Engineer: The site on the ribonuclease VapC from Brevundimonas mixes aromatic and aliphatic side chains with charged ones. How does a helical minibinder cover the greasy parts while satisfying the polar groups?

Target: MTAVIDASVLAKWFVEEDDTAAARRLQKLKLFAPDLLIVETTNVLWKKVRLGGFDSAFLAPAVRVMRHANLTLIDSLTLADRAVEIAVRLNHAVYDCYYLALAEQRNAPMVSADDRLGRKLAAAPGVTPAKIVGLAAFVADLSENHND

Starting binder: MARRDRDDRDRDRRRRRRRMERNLRNLAELFGDVSPNLDDDEADEFRRQLARLERRYERLARR

In silico complex, binder last:
């Protein structure tokens, strides 16, 4: 099974939240992301440091884990034209639309723990055939189909 | 009133400390997950980073 993940999911590997276990289960899948994922996830962790929810001493080890994780990073330049088209039609931040462009290209779901983009996509049918699935819902489907 | 404010701050500190402890455990588990992808020098450096974090955590736990 293949999925595109975003920074909202990857950050949970490092910052314990109620759904960290669910996010960690994705490691068993064939994961794809635009190469900007590493930059965005690092920034998410840095914001958590600034807010007191994460210790800055964890940042360098976290980046090292991300560099070596079983995650296929796709050159964002190859996605840029389509990401811009999607962003204009959704009136949404272009960074997030790179993930939709990749999900469309790979015919795979985008898995996210942030429901804002999914709500915008639901309100604008026809912008992309790509689908966004919430982390909890996606992992629930894995449990149904997995014979662990 | 001042006692309640101090109790709230103490509760917040305990929650943050427990979260830091869980974050350290997650990082150690993630190291185990990615260690087959590391060469010996990379693995040694990561082990040193973890050891420094573990010592940092131990010092904070004593406070």
């Amino acid at each position: 099974m293949t999925a595109v993940i975003d920074a909202s999911v990857l950050a949970k590997w490092f910052v314990e939240e109620d759904d960290t276990a669910a996010a960690r289960r994705l490691q068993k899948l064939k994961l794809f992301a635009p190469d900007l994922l590493i930059v965005e996830t690092t920034n998410v962790l840095w914001k958590k440091v600034r807010l007191g929810g994460f210790d800055s001493a964890f940042l360098a080890p976290a980046v090292r884990v991300m560099r070596h994780a079983n995650l296929t990073l796709i050159d964002s330049l190859t996605l840029a034209d389509r990401a811009v088209e999607i962003a204009v039609r959704l009136n949404h931040a272009v960074y997030d639309c790179y993930y939709l462009a990749l999900a469309e290209q790979r015919n795979a779901p985008m898995v996210s723990a942030d429901d804002r983009l999914g709500r915008k996509l639901a309100a604008a049918p026809g912008v992309t055939p790509a689908k966004i699935v919430g982390l909890a819902a996606f992992v629930a489907d894995l449990s149904e189909n997995h014979n662990d | 009133m001042a006692r309640r404010d101090r109790d709230d701050r103490d509760r917040d500190r305990r929650r943050r400390r427990r979260r830091m402890e869980r974050n350290l455990r997650n990082l150690a588990e993630l190291f185990g997950d990615v260690s087959p992808n590391l060469d010996d020098d990379e693995a040694d450096e990561f082990r040193r980073q973890l050891a420094r974090l573990e010592r940092r955590y131990e010092r904070l736990a004593r406070r």

Analyst: Its first helix lies along the target's F54, F58, F14 and W13, and its second crosses A57, P61 and R64. Every structure and binding effect here is a computed prediction, not a measurement.

Engineer: Binder F46 rests on the target's P61, R64 and V65, and Q49 on P61. Might the F46I+Q49D variant be expected to bind more poorly?

Analyst: No; it should bind better, and becomes the parent. I46 keeps R64 and V65, while D49 stays on P61 and forms a salt bridge with R64. That charge pairing may help, though the mutations aren't separated.

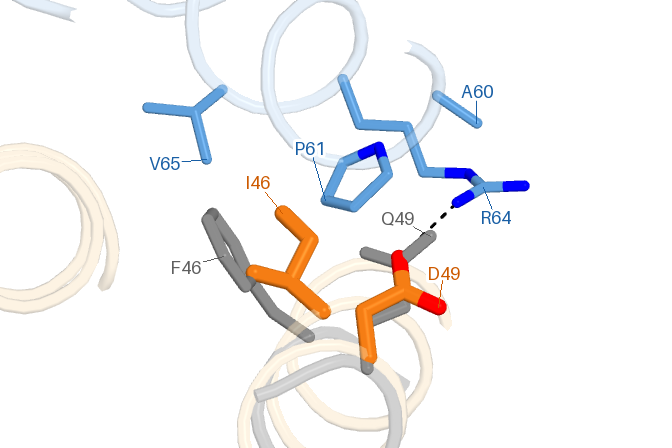
F46I+Q49D beside target P61, R64 and V65, with old side chains gray, new ones orange and target residues blue. Here and below, any dashes link polar atoms that lie close in one sampled model; the text counts only contacts that most of the models share.

Engineer: Binder R19 grazes target G53, and L30 sits against W13, F14 and V65. Does R19V+L30I hurt binding?

Analyst: No, it is predicted to help, and both carry forward. V19 nestles against target G53 and F54, and I30 adds R24 to leucine's contacts. Compact branched side chains plausibly suit these nonpolar surfaces.

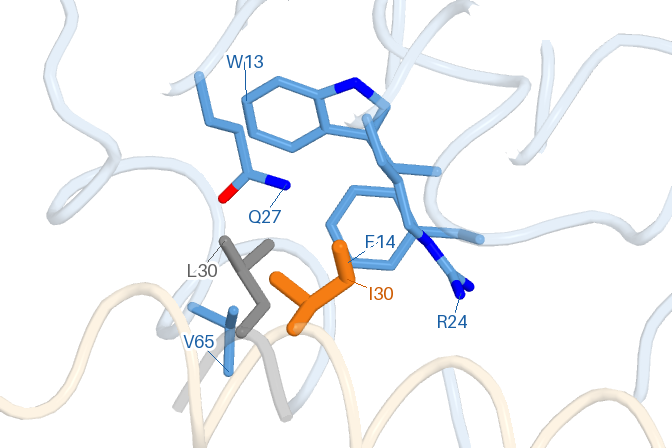
L30I with target W13, F14, R24 and V65.

Engineer: Binder E29 pairs with target R24, and L53 touches A57, F58 and P61. State whether E29D+L53F is favourable or unfavourable.

Analyst: Strongly unfavourable in the prediction, with no reliable docking, so the parent stays. The ring may crowd leucine's space, or the shorter acid may fall short.

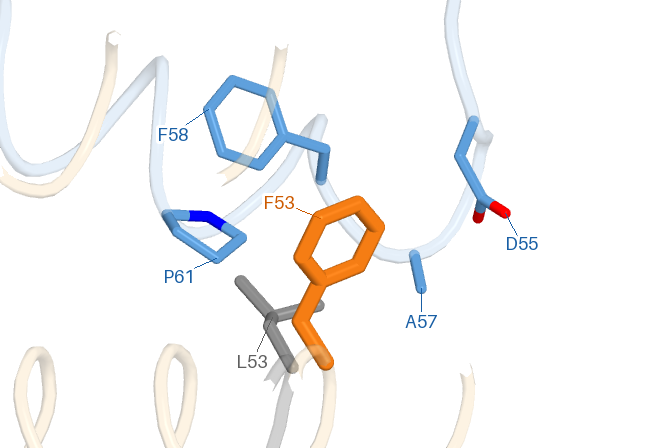
L53F near target A57, F58 and P61.

Engineer: Binder N26 hydrogen-bonds to target R24 and the F14 backbone, while V34 contacts H68 and A69. Rate N26A+V34Q for affinity.

Analyst: Positive, most likely, and this is the new parent. A26 simply lies against F14. Q34 keeps A69 and hydrogen-bonds to target Q27 and the N70 backbone, so an amide may suit that polar edge.

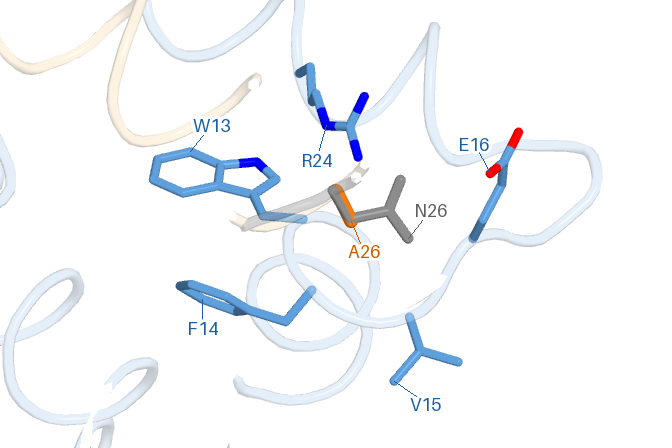
N26A beside target F14, E16 and R24.

Engineer: Binder N23 touches target F54 and F58 and hydrogen-bonds to the D55 backbone. R56 pairs with D55's charge and touches A57. Might N23Y+R56E bind more poorly?

Analyst: Yes, far poorer binding is expected, and no trustworthy complex emerges. Tyrosine may be too bulky, and E56 could repel target D55.

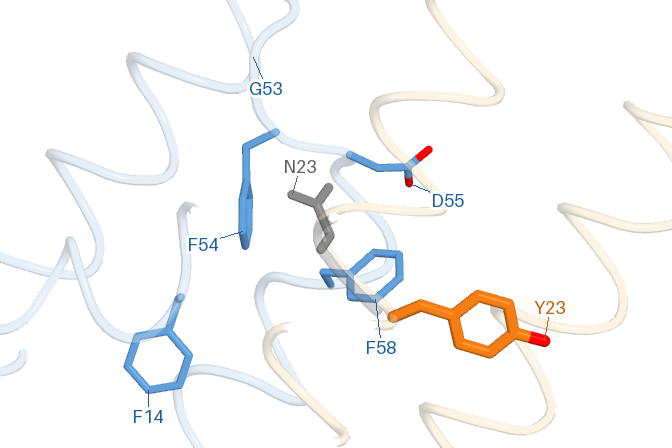
N23Y laid onto the parent's pose, near target F54, D55 and F58.

Engineer: Binder L24 leans on target F58, and D49 meets P61 and R64. Does L24K+D49W hurt binding?

Analyst: Yes, badly, by prediction; the binder's placement becomes uncertain. Putting a charge against an aromatic patch and replacing a salt bridge with a bulky ring could each be costly.

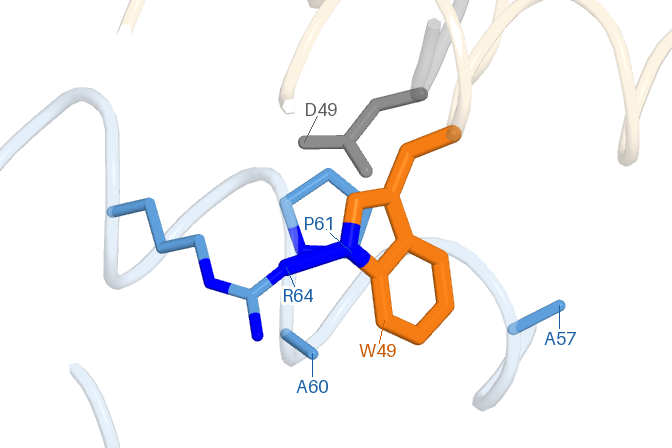
D49W near target P61 and R64.

Engineer: Binder N23 still meets target F54, D55 and F58, and L53 covers A57, F58 and P61. Is N23I+L53A favourable or unfavourable?

Analyst: Very unfavourable, as modelled, with no dependable binding mode. Isoleucine's side chain cannot hydrogen-bond, and alanine probably leaves a gap, but the blame can't be divided.

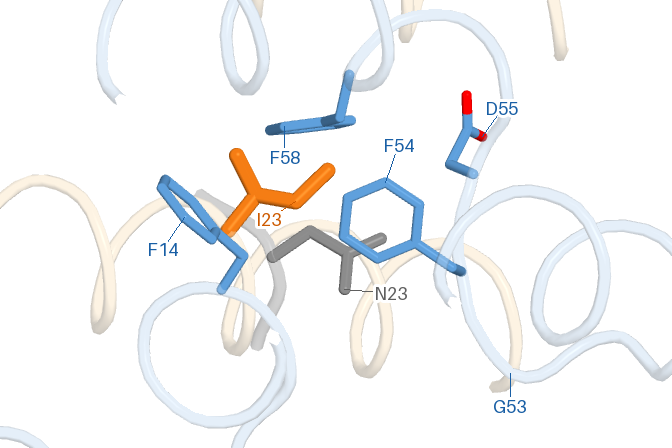
N23I laid onto the parent's pose, near target F54, D55 and F58.

Engineer: Binder R15 hydrogen-bonds to the target's G52 backbone, and N37 brushes N70. How does R15M+N37A rate for affinity?

Analyst: Negative, most likely, so the parent stands. Neither replacement keeps a lasting contact, which suggests that peripheral polar contacts contribute.

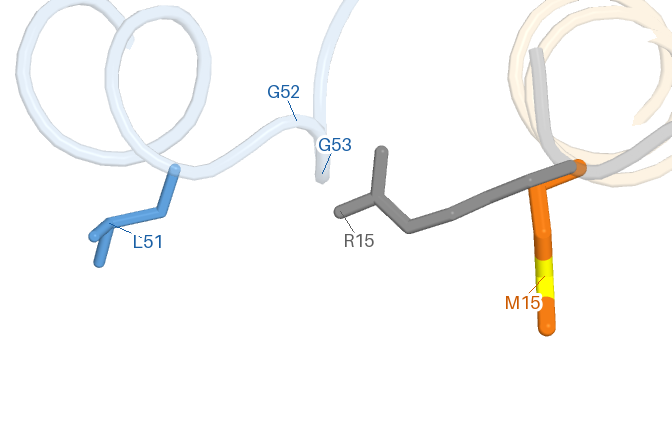
R15M near target L51, G52 and G53.

Engineer: Binder E29 and E45 form salt bridges with target R24 and R64, respectively. Might E29D+E45M bind more poorly?

Analyst: No; binding should be similar, and the parent is kept. D29 still pairs with R24, joined by binder D33, while M45 lies along R64 without the charge. With E29D tolerated here, L53F looks the likelier cause of that earlier loss.

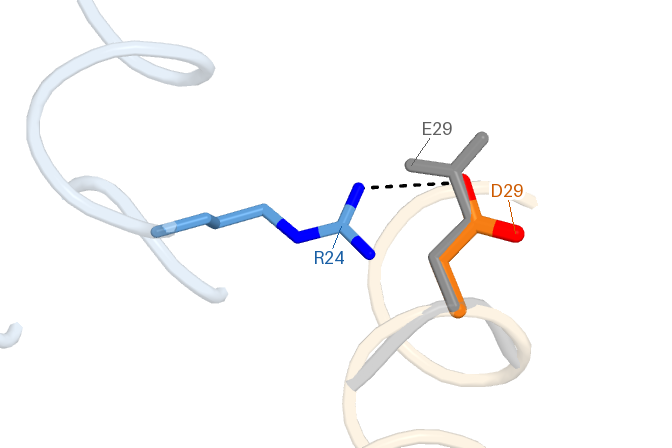
E29D beside target R24.

Engineer: Binder R25 only skims target E16, while L27 sits among F14, F58, P61 and V65. Does R25N+L27I hurt binding?

Analyst: Yes, a large loss is predicted. N25 makes no stable contact, I27 trades target V65 for A62, and binder D33 loses its hydrogen bond to target Q27. Isoleucine's branching may fit poorly, though removing the arginine could also matter.

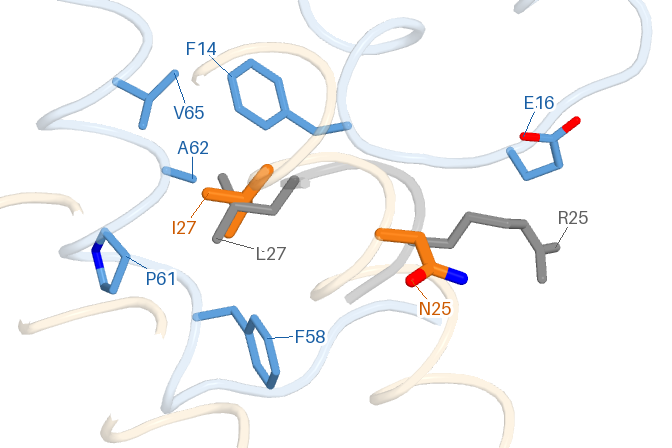
R25N+L27I with target F14, E16, F58, A62 and V65.

Engineer: Binder E29 pairs with target R24, and D49 with R64 beside P61. State whether E29M+D49Q is favourable or unfavourable.

Analyst: Neither; it looks neutral in the prediction and isn't adopted. M29 stays against R24 and Q49 against P61. Binder D33 and E42 pick up salt bridges to R24 and R64, perhaps compensating.

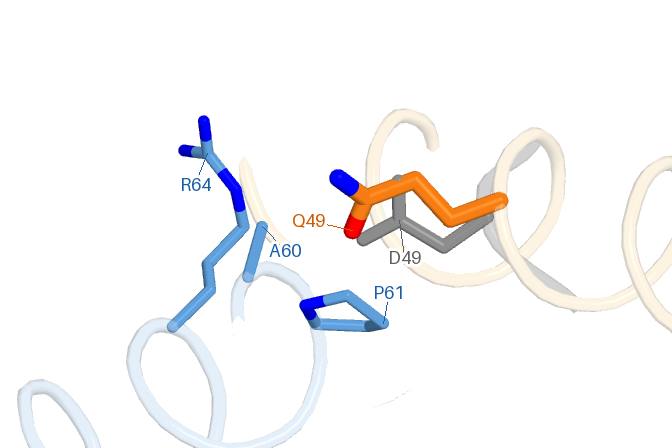
D49Q near target P61 and R64.

Engineer: Binder Q34 hydrogen-bonds to target Q27 and N70, and D49 pairs with R64. Rate Q34M+D49Q for affinity.

Analyst: Negative, most likely. M34 touches target V65, H68 and A69 but forms no hydrogen bonds, Q49 keeps only P61, and binder R56 loses its salt bridge to D55. Since D49Q was tolerated alongside E29M, the missing amide at 34 is the likelier cause.

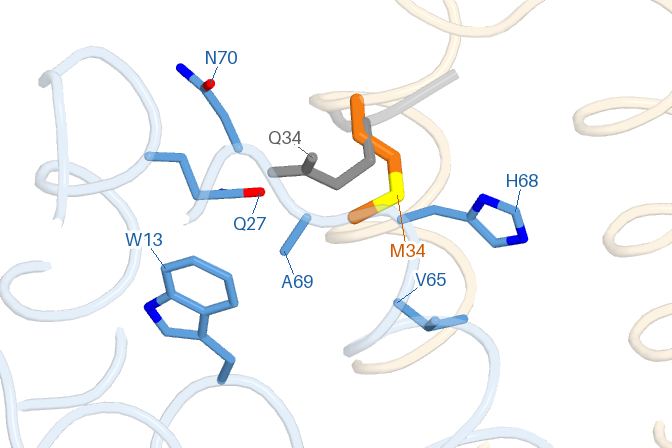
Q34M among target Q27, V65, H68, A69 and N70.

Engineer: Binder E42 touches and hydrogen-bonds to target H68, while A43 has no regular partner. Might E42Q+A43R bind more poorly?

Analyst: No; it should bind better, and takes over as parent. Q42 keeps the same contacts, R43 makes no steady ones, and binder D33 gains a salt bridge to target R24. The mutated residues' contacts don't explain the gain.

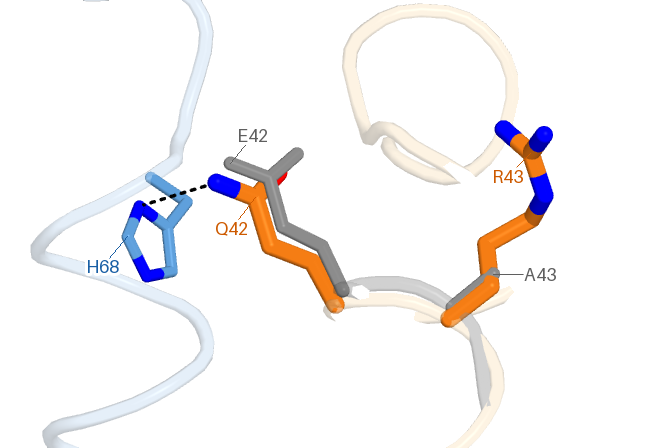
E42Q+A43R near target H68.

Engineer: Binder N23 lies by target F54 and F58, bonded to the D55 backbone, and E45 pairs with R64. Does N23E+E45D hurt binding?

Analyst: Yes, severely, according to the prediction. E23 keeps asparagine's contacts, but D45 hardly reaches R64, and binder D33 loses its pairing with target R24. E45M gave up its salt bridge without evident cost, so I suspect the new charge beside target D55 and the aromatic rings.

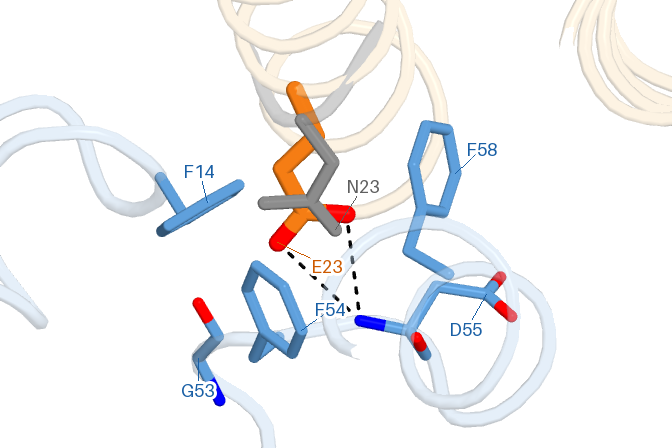
N23E beside target F54, D55 and F58.

Engineer: Binder R52 sits near the like-charged target R64, and R56 pairs with D55 and touches A57. Is R52D+R56M favourable or unfavourable?

Analyst: Neither; predicted binding is about level, and the parent remains. D52 finds no lasting partner, and M56 keeps A57. Lost repulsion and lost attraction may cancel, or both may be minor.

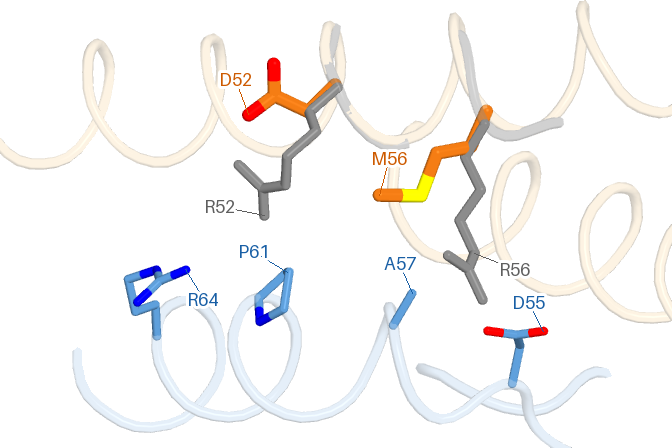
R52D+R56M near target D55, A57 and R64.

Engineer: Binder M20 touches target F58, and S35 has no consistent contact. Rate M20F+S35A for affinity.

Analyst: Positive, most likely, and both are kept. F20 spans target D55 and F58, A35 stays off the interface, and binder R56 lets go of D55 and A57. The ring may cover F58 better, while alanine may stabilize the helix.

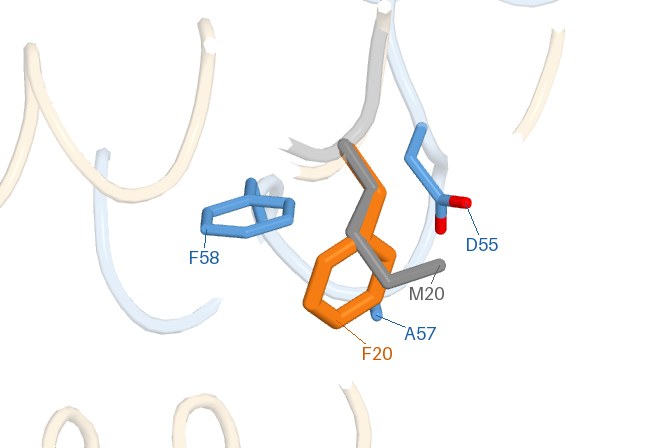
M20F beside target D55, A57 and F58.

Engineer: Which design is best overall?

Analyst: That last variant, carrying R19V+M20F+N26A+L30I+V34Q+S35A+E42Q+A43R+F46I+Q49D. It is predicted to bind far better than the start, with a confidently modelled interface.

Final binder: MARRDRDDRDRDRRRRRRVFERNLRALAEIFGDQAPNLDDDQRDEIRRDLARLERRYERLARR

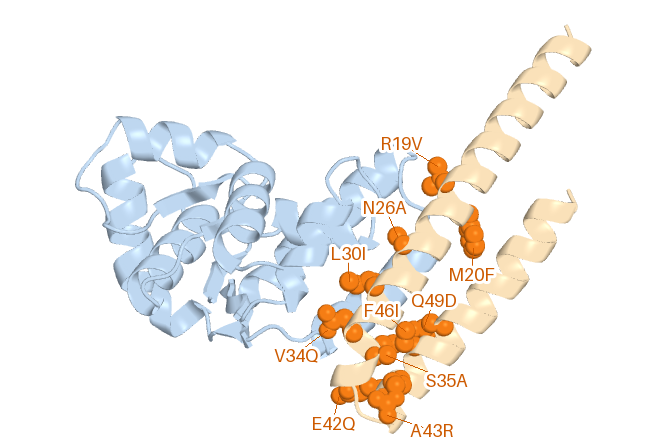
The final complex, with the target pale blue, the binder pale orange and side chains that differ from the start as orange spheres.

Engineer: What does this target want from a binder?

Analyst: The predictions favor a closely fitted nonpolar core. Binder V19, F20, L24, L27 and L53 cover the target's F54 and F58 region, while A26, I30 and I46 cover W13, F14 and V65.

They also favor neutral hydrogen-bonding amides: binder N23 at the target's D55 backbone, Q34 at Q27 and N70, and Q42 at H68. Binder R15 is worth keeping near target G52, as are acids near R24 and R64, although individual salt bridges appear replaceable.

They disfavor replacing binder N23, resizing L53, isoleucine at 27, methionine at 34, lysine at 24 and tryptophan at 49. Mutations were always paired, so each of these preferences is an inference.